Scientist: The target is thioredoxin from Silanimonas sp., a small redox protein, possibly shown here as a single domain. Which sequences are we discussing?

Colleague: The binder is a nanobody, and both chains are numbered sequentially from their first residue.

Target: MGAIRHLDDRDLPAALAESRGPVLVDFHATWCGPCRSLAPSLDALASETGEQLAVIKVDIDQAPAAANAFGVRSVPTLVLLDGGSVRDVRVGLQSLAQLRSWVGCVLPPSAMARA

Starting binder: DVQLVESGGGVVQPGGSLRLSCVASGYTGDLLQLGWYRQAPGKEREKVAHILGGTYKDYADSAKGRFTISRDESKNTVYLQMNSLRPEDTAAYYCRAVTLEGFVEYWGQGTLVTVSS

Backbone model:
Amino acid sequence: MGAIRHLDDRDLPAALAESRGPVLVDFHATWCGPCRSLAPSLDALASETGEQLAVIKVDIDQAPAAANAFGVRSVPTLVLLDGGSVRDVRVGLQSLAQLRSWVGCVLPPSAMARA
Amino acid sequence: DVQLVESGGGVVQPGGSLRLSCVASGYTGDLLQLGWYRQAPGKEREKVAHILGGTYKDYADSAKGRFTISRDESKNTVYLQMNSLRPEDTAAYYCRAVTLEGFVEYWGQGTLVTVSS
């Protein structure tokens, strides 16, 4: 895949409910400088992991129900899901190296070797 | 239809402890969040703690170090262990659940906690 999905309250619940593999959700906002700094790292991560990791971006101003449901209080907030369950949450800017290490715990080893 | 039933509230002296329980029933899908909120007289309802999925816990600053949230193995019961209670912890405590499907929010009826000498 490699393409990042941009979802909101209309389609995020169904996307998460039907997902079978690891999902990374980035809660962000257009007014958020650190969110813009994170974007290139998320693009790189999505390209490296392909179909092994679904990467979803959610603008909290366009998805207030999702933000409330996940308890998001600041941006960026990254949520890692696997098998329909939240595995971990990280708040704030993350480097690509941090992202690789973090998601590697839910991915097959071969997915990360393609970097 | 999800039903949330709280128990364990009561009257305690400052420094005391209480354990709140909330049993979620009537739902067969996945719960994204289970947690506790409270509302003191004259104040807005505020988060105390929640669990996302089965493992990720988040606490309000007022609860850190004194309160512990946990979820049983069935994932249908959530607990709030409250230690070192203070008069400002006096409030109605509400259980909250959010479904993964549709992000539907459910609330319990509340259980009263009174901390007074």
């Amino acid at each position: 895949m490699g393409a990042i999905r941009h979802l909101d309250d209309r389609d995020l619940p169904a996307a998460l409910a039907e997902s079978r593999g690891p999902v990374l959700v980035d809660f962000h906002a257009t007014w958020c400088g650190p969110c813009r700094s994170l974007a290139p790292s998320l693009d790189a991560l999505a390209s490296e992991t392909g179909e092994q990791l679904a990467v979803i971006k959610v603008d909290i101003d366009q998805a207030p129900a999702a933000a409330n449901a996940f308890g998001v209080r600041s941006v960026p907030t990254l949520v890692l899901l696997d098998g329909g369950s939240v595995r971990d949450v990280r708040v704030g800017l993350q480097s690509l190296a941090q992202l690789r290490s973090w998601v590697g715990c839910v991915l097959p080893p071969s997915a990360m070797a393609r970097a | 239809d999800v039903q949330l039933v709280e128990s364990g509230g009561g009257v305690v002296q400052p420094g005391g402890s209480l354990r709140l329980s909330c049993v979620a029933s009537g739902y067969t899908g996945d719960l994204l969040q289970l947690g506790w909120y409270r509302q003191a007289p004259g104040k807005e309802r505020e988060k105390v703690a929640h669990i996302l999925g089965g493992t990720y816990k988040d606490y309000a600053d007022s609860a850190k170090g004194r309160f512990t949230i946990s979820r049983d193995e069935s994932k249908n019961t959530v607990y709030l262990q409250m230690n070192s209670l203070r008069p400002e912890d006096t409030a109605a405590y509400y259980c909250r659940a959010v479904t993964l499907e549709g992000f539907v929010e459910y609330w319990g009826q509340g259980t009263l906690v009174t901390v007074s000498s």

Scientist: How does the starting design sit?

Colleague: In the model, the binder's Phe103 lies on a greasy patch of the target: Leu12, Pro13, Ala66, Ala69 and Phe70. Nearby, Leu32 packs against Ala69 and Phe70, Leu52 against Phe70 and Val86, Val98 against Ala69, Leu100 against Leu16, and Tyr56 against Val89. Gln33 hydrogen-bonds to the backbone of Ala69, and Arg96 to Asn68. One awkward spot is the binder's Lys47, close to the target's Arg73, since both are positive.

Scientist: What do the outcomes rest on?

Colleague: Structures and outcomes alike are computed, not measured: each mutant is judged by how a structure prediction model scores its interface. Whether any of them really binds is unknown.

Scientist: Take the first mutant: arginine in place of Thr55, Tyr56 and Leu100, and lysine in place of Phe103.

Colleague: Thr55 only grazes Val86 and Arg87, while the other three make the greasy contacts I described. The combination is computed to be highly unfavorable, so the starting design remains the template. The model settles on no reliable placement, so there are no new contacts to read. A likely reason is that charged side chains replace greasy ones at 100 and 103, facing a greasy surface.

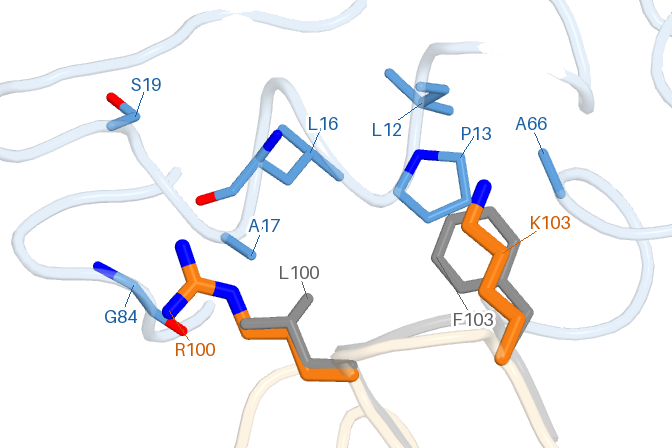
Close-up of arginine in place of Leu100 and lysine in place of Phe103, laid onto the earlier design's pose near the target's Leu12, Pro13, Leu16 and Ala66 (old side chains gray, new ones orange, target residues blue). Each close-up shows one of several predicted models, with close polar atoms joined by dashes; some don't hold up in repeat predictions, and the text doesn't count them.

Scientist: Next, serine in place of Asp30, isoleucine in place of Leu32 and Leu52, and arginine in place of Thr55?

Colleague: Asp30 has no steady contact with the target; the two leucines pack on Phe70, with Ala69 or Val86 alongside. This mutant is superior by the score and becomes the template. Ser30 now hydrogen-bonds to Ser85 and to the backbone of Gly84. Ile32 keeps its contacts, and Ile52 touches Phe70 and Val89. The unmutated Asp58 also gains a salt bridge with the target's Arg73, and that pairing of opposite charges may help. The four mutations came together, so none can claim the gain.

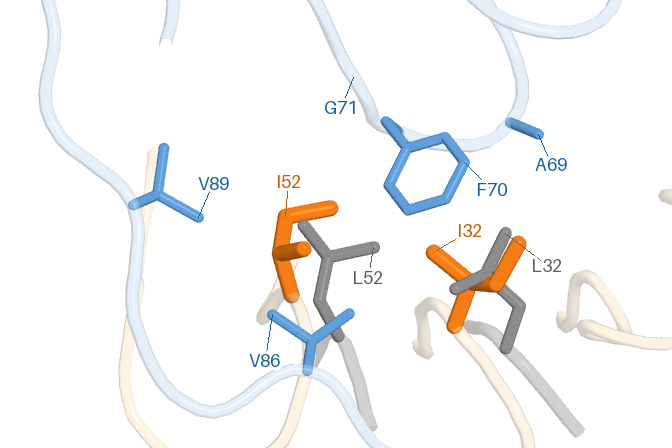
Close-up of isoleucine in place of Leu52 and Leu32, with the target's Ala69, Phe70, Val86 and Val89.

Scientist: On that template, what about tyrosine in place of Asp58, isoleucine in place of Val98 and aspartate in place of Glu105?

Colleague: Asp58 holds the salt bridge to Arg73, Val98 packs on Ala69, and Glu105 grazes Asn68. A large predicted loss follows, and the template stands. The mutant has no dependable modelled placement. Losing the negative charge opposite Arg73 may contribute.

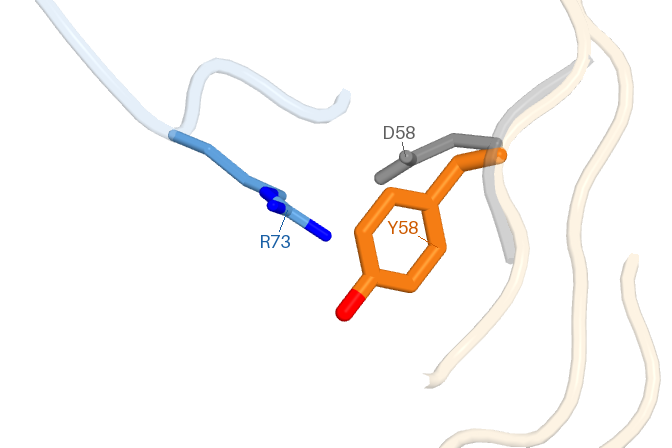
Close-up of tyrosine in place of Asp58, laid onto the earlier design's pose beside the target's Arg73.

Scientist: And isoleucine in place of Ser30, leucine in place of Ile32, threonine in place of Arg55 and asparagine in place of Asp58?

Colleague: Here Ser30 has its hydrogen bonds to Ser85 and Gly84, Ile32 packs on Ala69 and Phe70, Arg55 grazes Arg87, and Asp58 pairs with Arg73. Predicted binding is greatly reduced, so nothing is carried forward. Ile30 merely packs on Gly84, Asn58 only brushes Arg73, and Leu32 and Thr55 touch what their predecessors did. The loss of polar and charged partners at 30 and 58 is the probable cause.

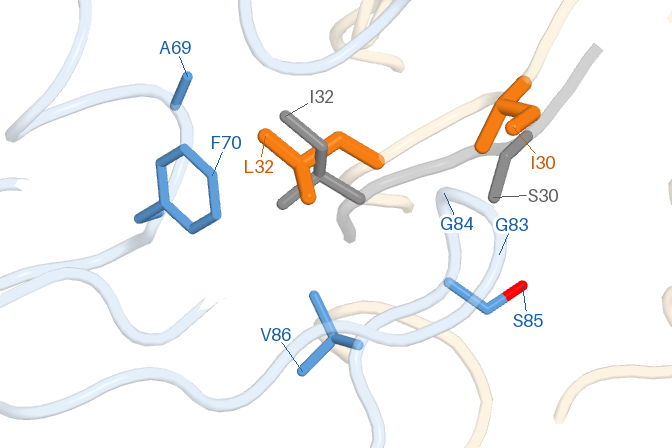
Close-up of leucine in place of Ile32 and isoleucine in place of Ser30, with the target's Ala69, Phe70, Gly84 and Ser85.

Scientist: Tyrosine in place of Asp58 and isoleucine in place of Val98 again, now with aspartate in place of Glu101?

Colleague: Glu101 has no steady contact; the other two have the roles already given. The mutant is far inferior by the score, and the template is kept. The binder settles in a different pose, where Tyr58 just skims Ala17 and Gly83 and neither Ile98 nor Asp101 has a steady contact. The missing salt bridge is again a plausible factor.

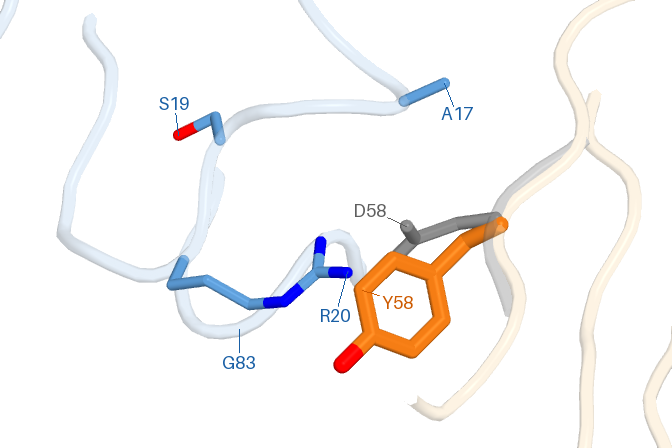
Close-up of tyrosine in place of Asp58, with the old binder laid onto the new pose, near the target's Ala17, Ser19, Arg20 and Gly83.

Scientist: What of arginine in place of Gln33 and Gly102, with tyrosine in place of Phe103?

Colleague: Gln33 hydrogen-bonds to the backbone of Asn68 and Ala69, Gly102 grazes Pro13, and Phe103 covers the greasy patch, now including Leu16. The set is predicted to be harmful, though not drastically, and the template is unchanged. Arg33 keeps those bonds and adds packing on Gly71. Tyr103, however, gives up Leu12 and Leu16 for Ala65, and Arg96 loses its bond to Asn68. Tyrosine's polar hydroxyl may suit that patch less well.

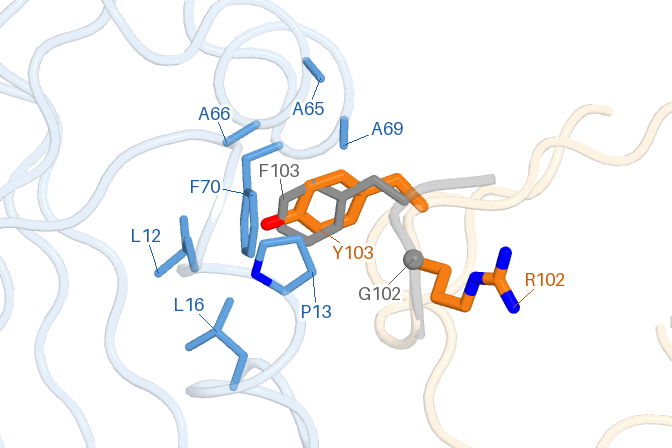
Close-up of tyrosine in place of Phe103 and arginine in place of Gly102, with the target's Leu12, Pro13, Leu16, Ala66 and Phe70.

Scientist: Suppose only tyrosine in place of Asp58 and isoleucine in place of Val98 are made?

Colleague: That removes the Arg73 salt bridge and alters the packing on Ala69. It is computed to be strongly unfavorable, and the template holds. No trustworthy placement emerges, so the contacts explain little. The lost charge pairing remains a suspect, but the pair doesn't separate the two mutations.

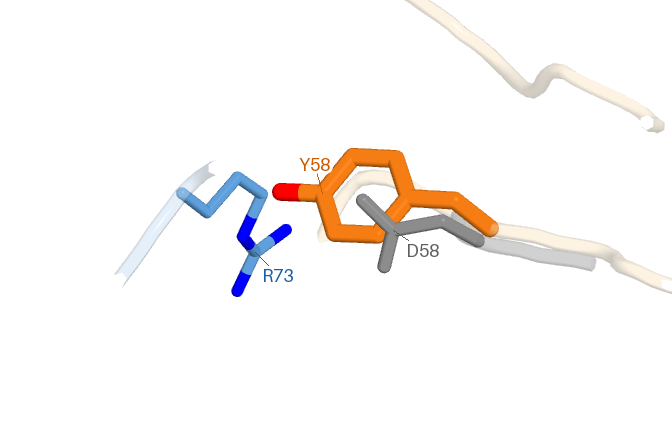
Close-up of tyrosine in place of Asp58, laid onto the earlier design's pose by the target's Arg73.

Scientist: Then threonine in place of Lys57 with tyrosine in place of Asp58?

Colleague: Lys57 has no steady contact, whereas Asp58 has its salt bridge. By the score this mutant is much inferior, leaving the template as it was. Once more the model finds no reliable placement. Val98 is untouched here, so a change there isn't needed for a loss this large; the vanished charge at 58 may matter.

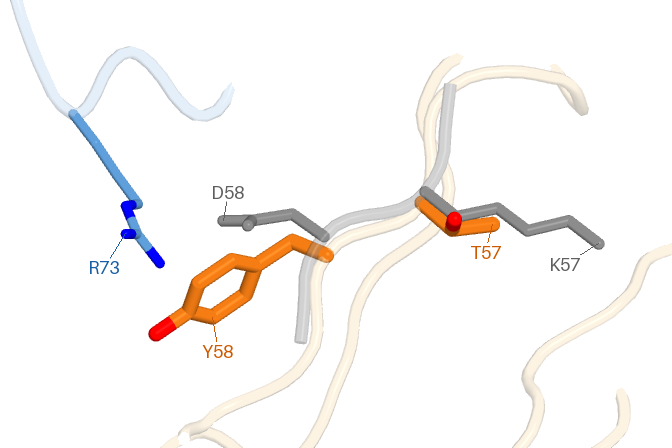
Close-up of tyrosine in place of Asp58 and threonine in place of Lys57, laid onto the earlier design's pose near the target's Arg73.

Scientist: Alanine in place of Gly53, leucine in place of Tyr56 and aspartate in place of Glu105?

Colleague: Gly53 brushes Val86, Tyr56 packs on Val89 and Val91, and Glu105 grazes Asn68. The prediction is a large loss, and the template survives. Ala53 actually gains packing on Val86, Asp88 and Val89, while Leu56 keeps only Val89. Elsewhere, Ser30 loses its bond to Gly84 and Arg96 its bond to Asn68. Extra greasy contact perhaps doesn't repay those lost polar ones.

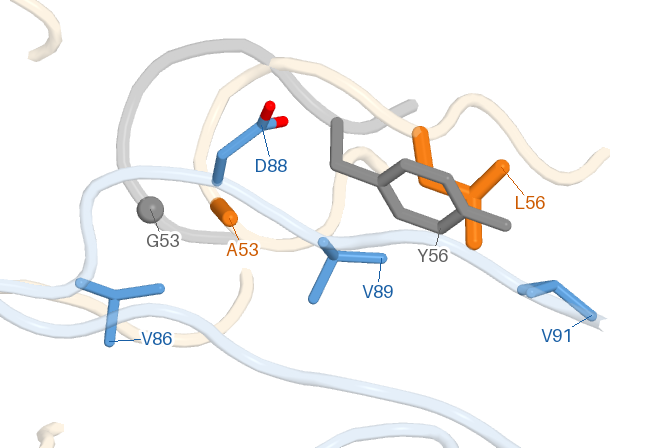
Close-up of alanine in place of Gly53 and leucine in place of Tyr56, with the target's Val86, Asp88, Val89 and Val91.

Scientist: How about tyrosine in place of Asp58 with aspartate in place of Glu101?

Colleague: The first gives up the salt bridge; the second replaces a residue without steady contact. Predicted binding is sharply reduced, so the template persists. The pose shifts, and neither new side chain holds onto the target. Losing the charge pair with Arg73 is the simplest explanation, though not a proven one.

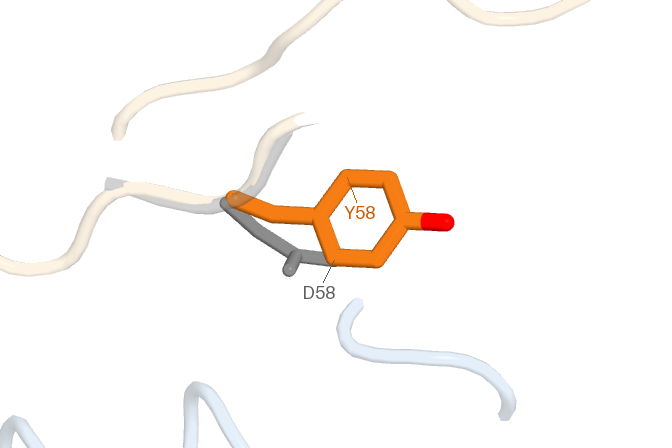
Close-up of tyrosine in place of Asp58, with the old binder laid onto the new pose and no target residue close enough to be drawn.

Scientist: Glycine in place of Tyr56, histidine in place of Arg96 and tyrosine in place of Phe103?

Colleague: These replace the packing on Val89 and Val91, the hydrogen bond to Asn68, and the main greasy contact. The mutant is predicted to be very harmful, and we keep the template. Gly56 and His96 make no steady contact, and Tyr103 again misses Leu12 and Leu16. Glycine has no side chain with which to replace tyrosine's packing, which probably contributes.

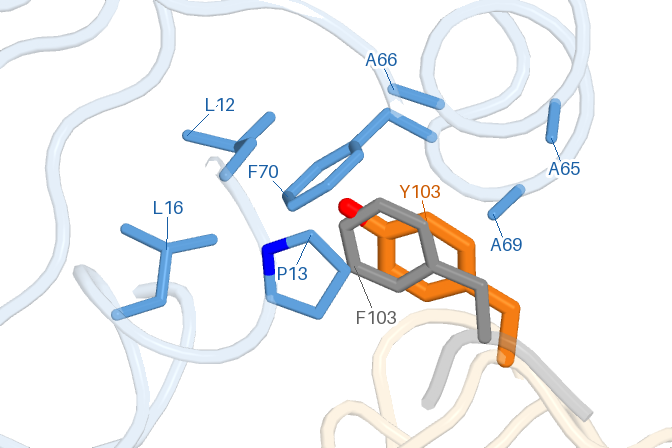
Close-up of tyrosine in place of Phe103, with the target's Leu12, Pro13, Leu16, Ala66 and Phe70.

Scientist: And alanine in place of Gly53, histidine in place of Asp58, phenylalanine in place of Leu100 and leucine in place of Phe103?

Colleague: Gly53 and Phe103 sit as before, Asp58 pairs with Arg73, and Leu100 packs on Leu16, Leu81 and Gly84. Predicted binding is essentially unchanged, which isn't enough to displace the template. The pose differs: Ala53 and Phe100 now pack on Phe70, Leu103 moves to Asp88 and Val89, and His58 packs on Ala17 and bonds to the backbone of Ser19. New greasy contacts may offset the lost ones.

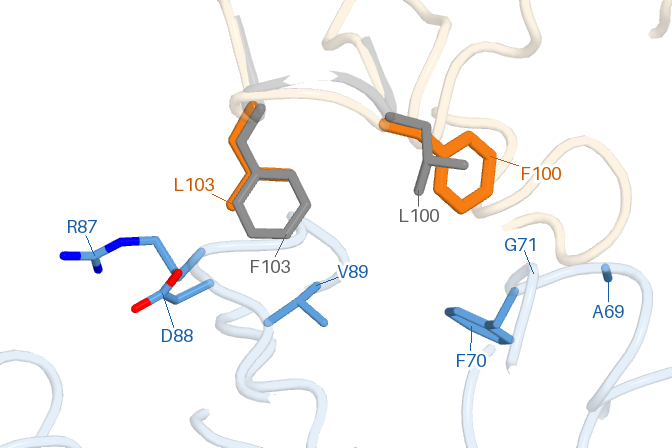
Close-up of leucine in place of Phe103 and phenylalanine in place of Leu100, with the old binder laid onto the new pose, near the target's Ala69, Phe70, Asp88 and Val89.

Scientist: Phenylalanine in place of Tyr56 and isoleucine in place of Leu100?

Colleague: Tyr56 packs on Val89 and Val91, and Leu100 on Leu16, Leu81 and Gly84. The pair is computed to be deeply unfavorable; the template stays put. In the new pose Phe56 occupies the patch that Phe103 had covered, from Leu12 to Phe70, and Ile100 merely grazes Gly71. A second greasy aromatic may compete for that patch.

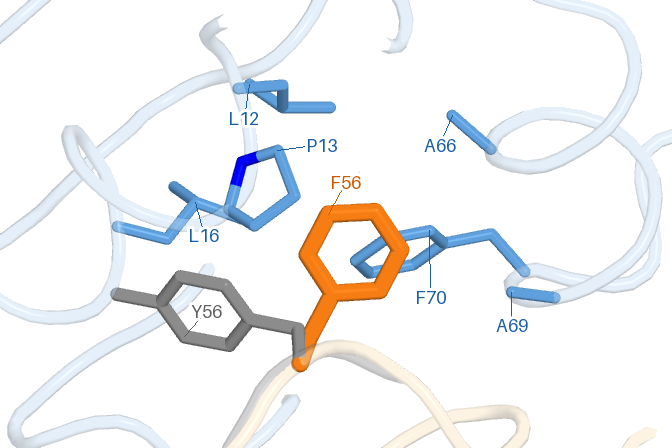
Close-up of phenylalanine in place of Tyr56, with the old binder laid onto the new pose, near the target's Leu12, Pro13, Leu16, Ala66 and Phe70.

Scientist: Serine in place of Tyr56, tyrosine in place of Asp58 and aspartate in place of Glu105?

Colleague: The old residues pack on Val89 and Val91, pair with Arg73, and graze Asn68, respectively. This combination brings a predicted gain and becomes the new template. Ser56 still packs on Val89, Asp105 still grazes Asn68, and Tyr58 now both packs on Arg73 and hydrogen-bonds to it. So a negative charge at 58 isn't indispensable. Perhaps the smaller Ser56 leaves room for Tyr58, but no mutant isolates that.

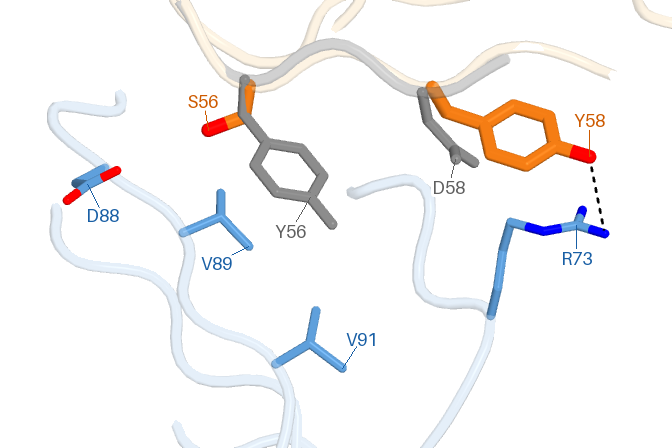
Close-up of serine in place of Tyr56 and tyrosine in place of Asp58, with the target's Arg73, Asp88, Val89 and Val91.

Scientist: On this newer template, tyrosine in place of Arg96 and isoleucine in place of Val98?

Colleague: Arg96 hydrogen-bonds to Asn68, and Val98 packs on Ala69. The mutant is inferior by the score, so the template remains. Locally little seems wrong: Tyr96 keeps the bond, and Ile98 packs on both Asn68 and Ala69. But Tyr58 loses its hydrogen bond to Arg73 and Ile52 its packing on Val89, which may account for the drop.

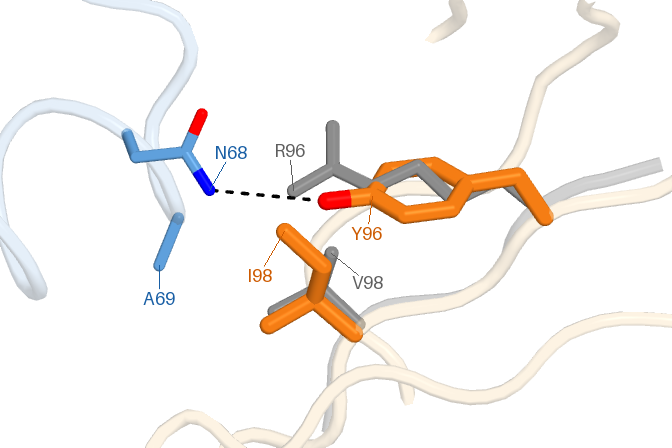
Close-up of isoleucine in place of Val98 and tyrosine in place of Arg96, with the target's Asn68 and Ala69.

Scientist: Asparagine in place of Arg55, phenylalanine in place of Tyr58, leucine in place of Gly102 and methionine in place of Phe103?

Colleague: In this template Arg55 forms a salt bridge with Asp88, Tyr58 bonds to Arg73, Gly102 grazes Pro13, and Phe103 fills the greasy patch. A severe predicted loss results, and the template is retained. Asn55, Phe58 and Leu102 have no steady contact; Met103 reaches only Pro13, Ala66 and Ala69. Losing the charge at 55 and the hydroxyl at 58 likely hurts.

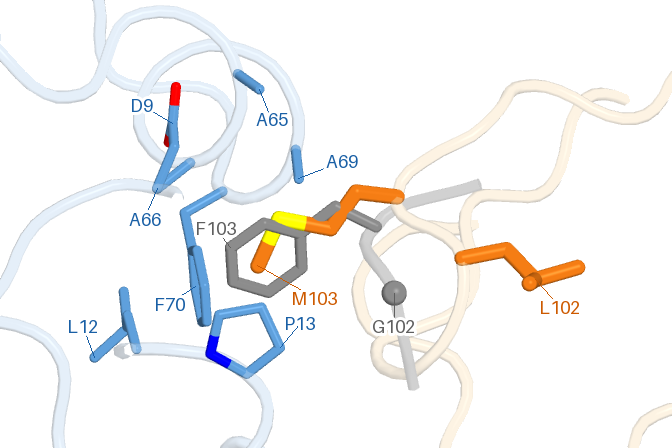
Close-up of methionine in place of Phe103 and leucine in place of Gly102, with the target's Leu12, Pro13, Ala66, Ala69 and Phe70.

Scientist: Serine in place of Gly29 and isoleucine in place of Val98?

Colleague: Gly29 has no steady contact; Val98 packs on Ala69. The change is predicted to be harmless but no real improvement, so the template continues. Ser29 touches nothing steadily, and Ile98 still packs on Ala69. Valine and isoleucine are both greasy and similar in size, which fits.

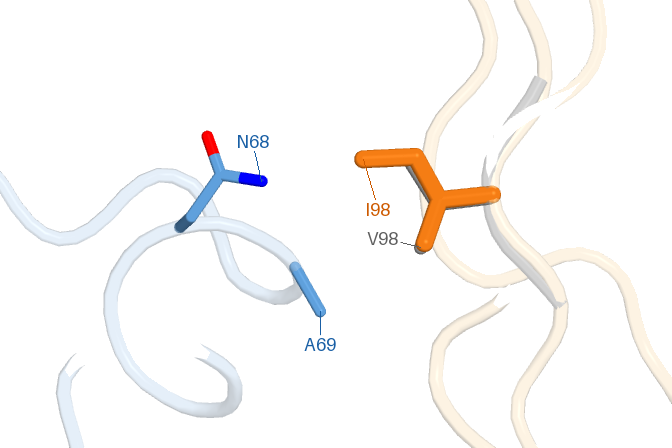
Close-up of isoleucine in place of Val98, with the target's Asn68 and Ala69.

Scientist: Serine in place of Gly29 with methionine in place of Leu34?

Colleague: Neither old residue steadily touches the target. Even so, the mutant is superior by the score and replaces the template. Ser29 and Met34 make no steady contact either, but Ser56 gains a hydrogen bond to the backbone of Val89, while Phe103 loses Leu16. Any benefit must be indirect, and the contacts don't show how it arises.

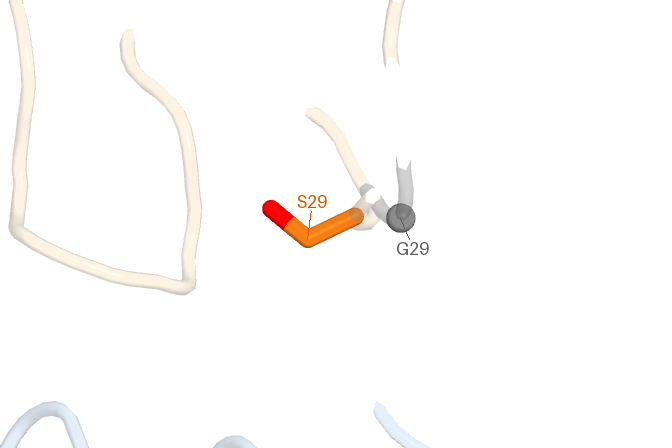
Close-up of serine in place of Gly29, with no target residue close enough to be drawn.

Scientist: Which design finishes as the overall best?

Colleague: That last mutant, with a large predicted gain over the starting design and a confidently modelled interface.

Final binder: DVQLVESGGGVVQPGGSLRLSCVASGYTSSLIQMGWYRQAPGKEREKVAHIIGGRSKYYADSAKGRFTISRDESKNTVYLQMNSLRPEDTAAYYCRAVTLEGFVDYWGQGTLVTVSS

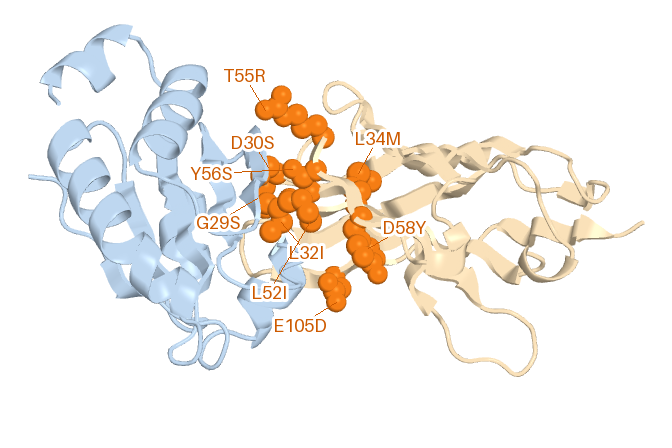
The whole final complex, with the target in pale blue, the binder in pale orange, and the side chains that differ from the start as orange spheres.

Scientist: So what does this target want from a binder?

Colleague: The predictions favor a greasy center with polar partners around it. At 103, keep phenylalanine against Leu12, Pro13, Ala66, Ala69 and Phe70: lysine, tyrosine, leucine and methionine all appeared in mutants that brought no gain. Isoleucine at 32 and 52 suits the surface around Phe70, and valine or isoleucine can serve at 98. Leucine looks sound at 100, where arginine and isoleucine appeared in large losses.

Around that center, favor serine at 30 for Gly84, glutamine at 33 for the backbone of Asn68 and Ala69, and arginine at 55 for Asp88. Treat 56 and 58 as a pair: serine with tyrosine is favored, whereas tyrosine at 58 beside Tyr56 appeared only in large losses. Position 58 needs a partner for Arg73, either an acid or a tyrosine hydroxyl.

Avoid putting charge into the greasy patch, or a greasy side chain where a polar partner is needed. Lys47 still sits near Arg73, an untested weak point. Most mutations came in groups, so these are leanings, not isolated effects.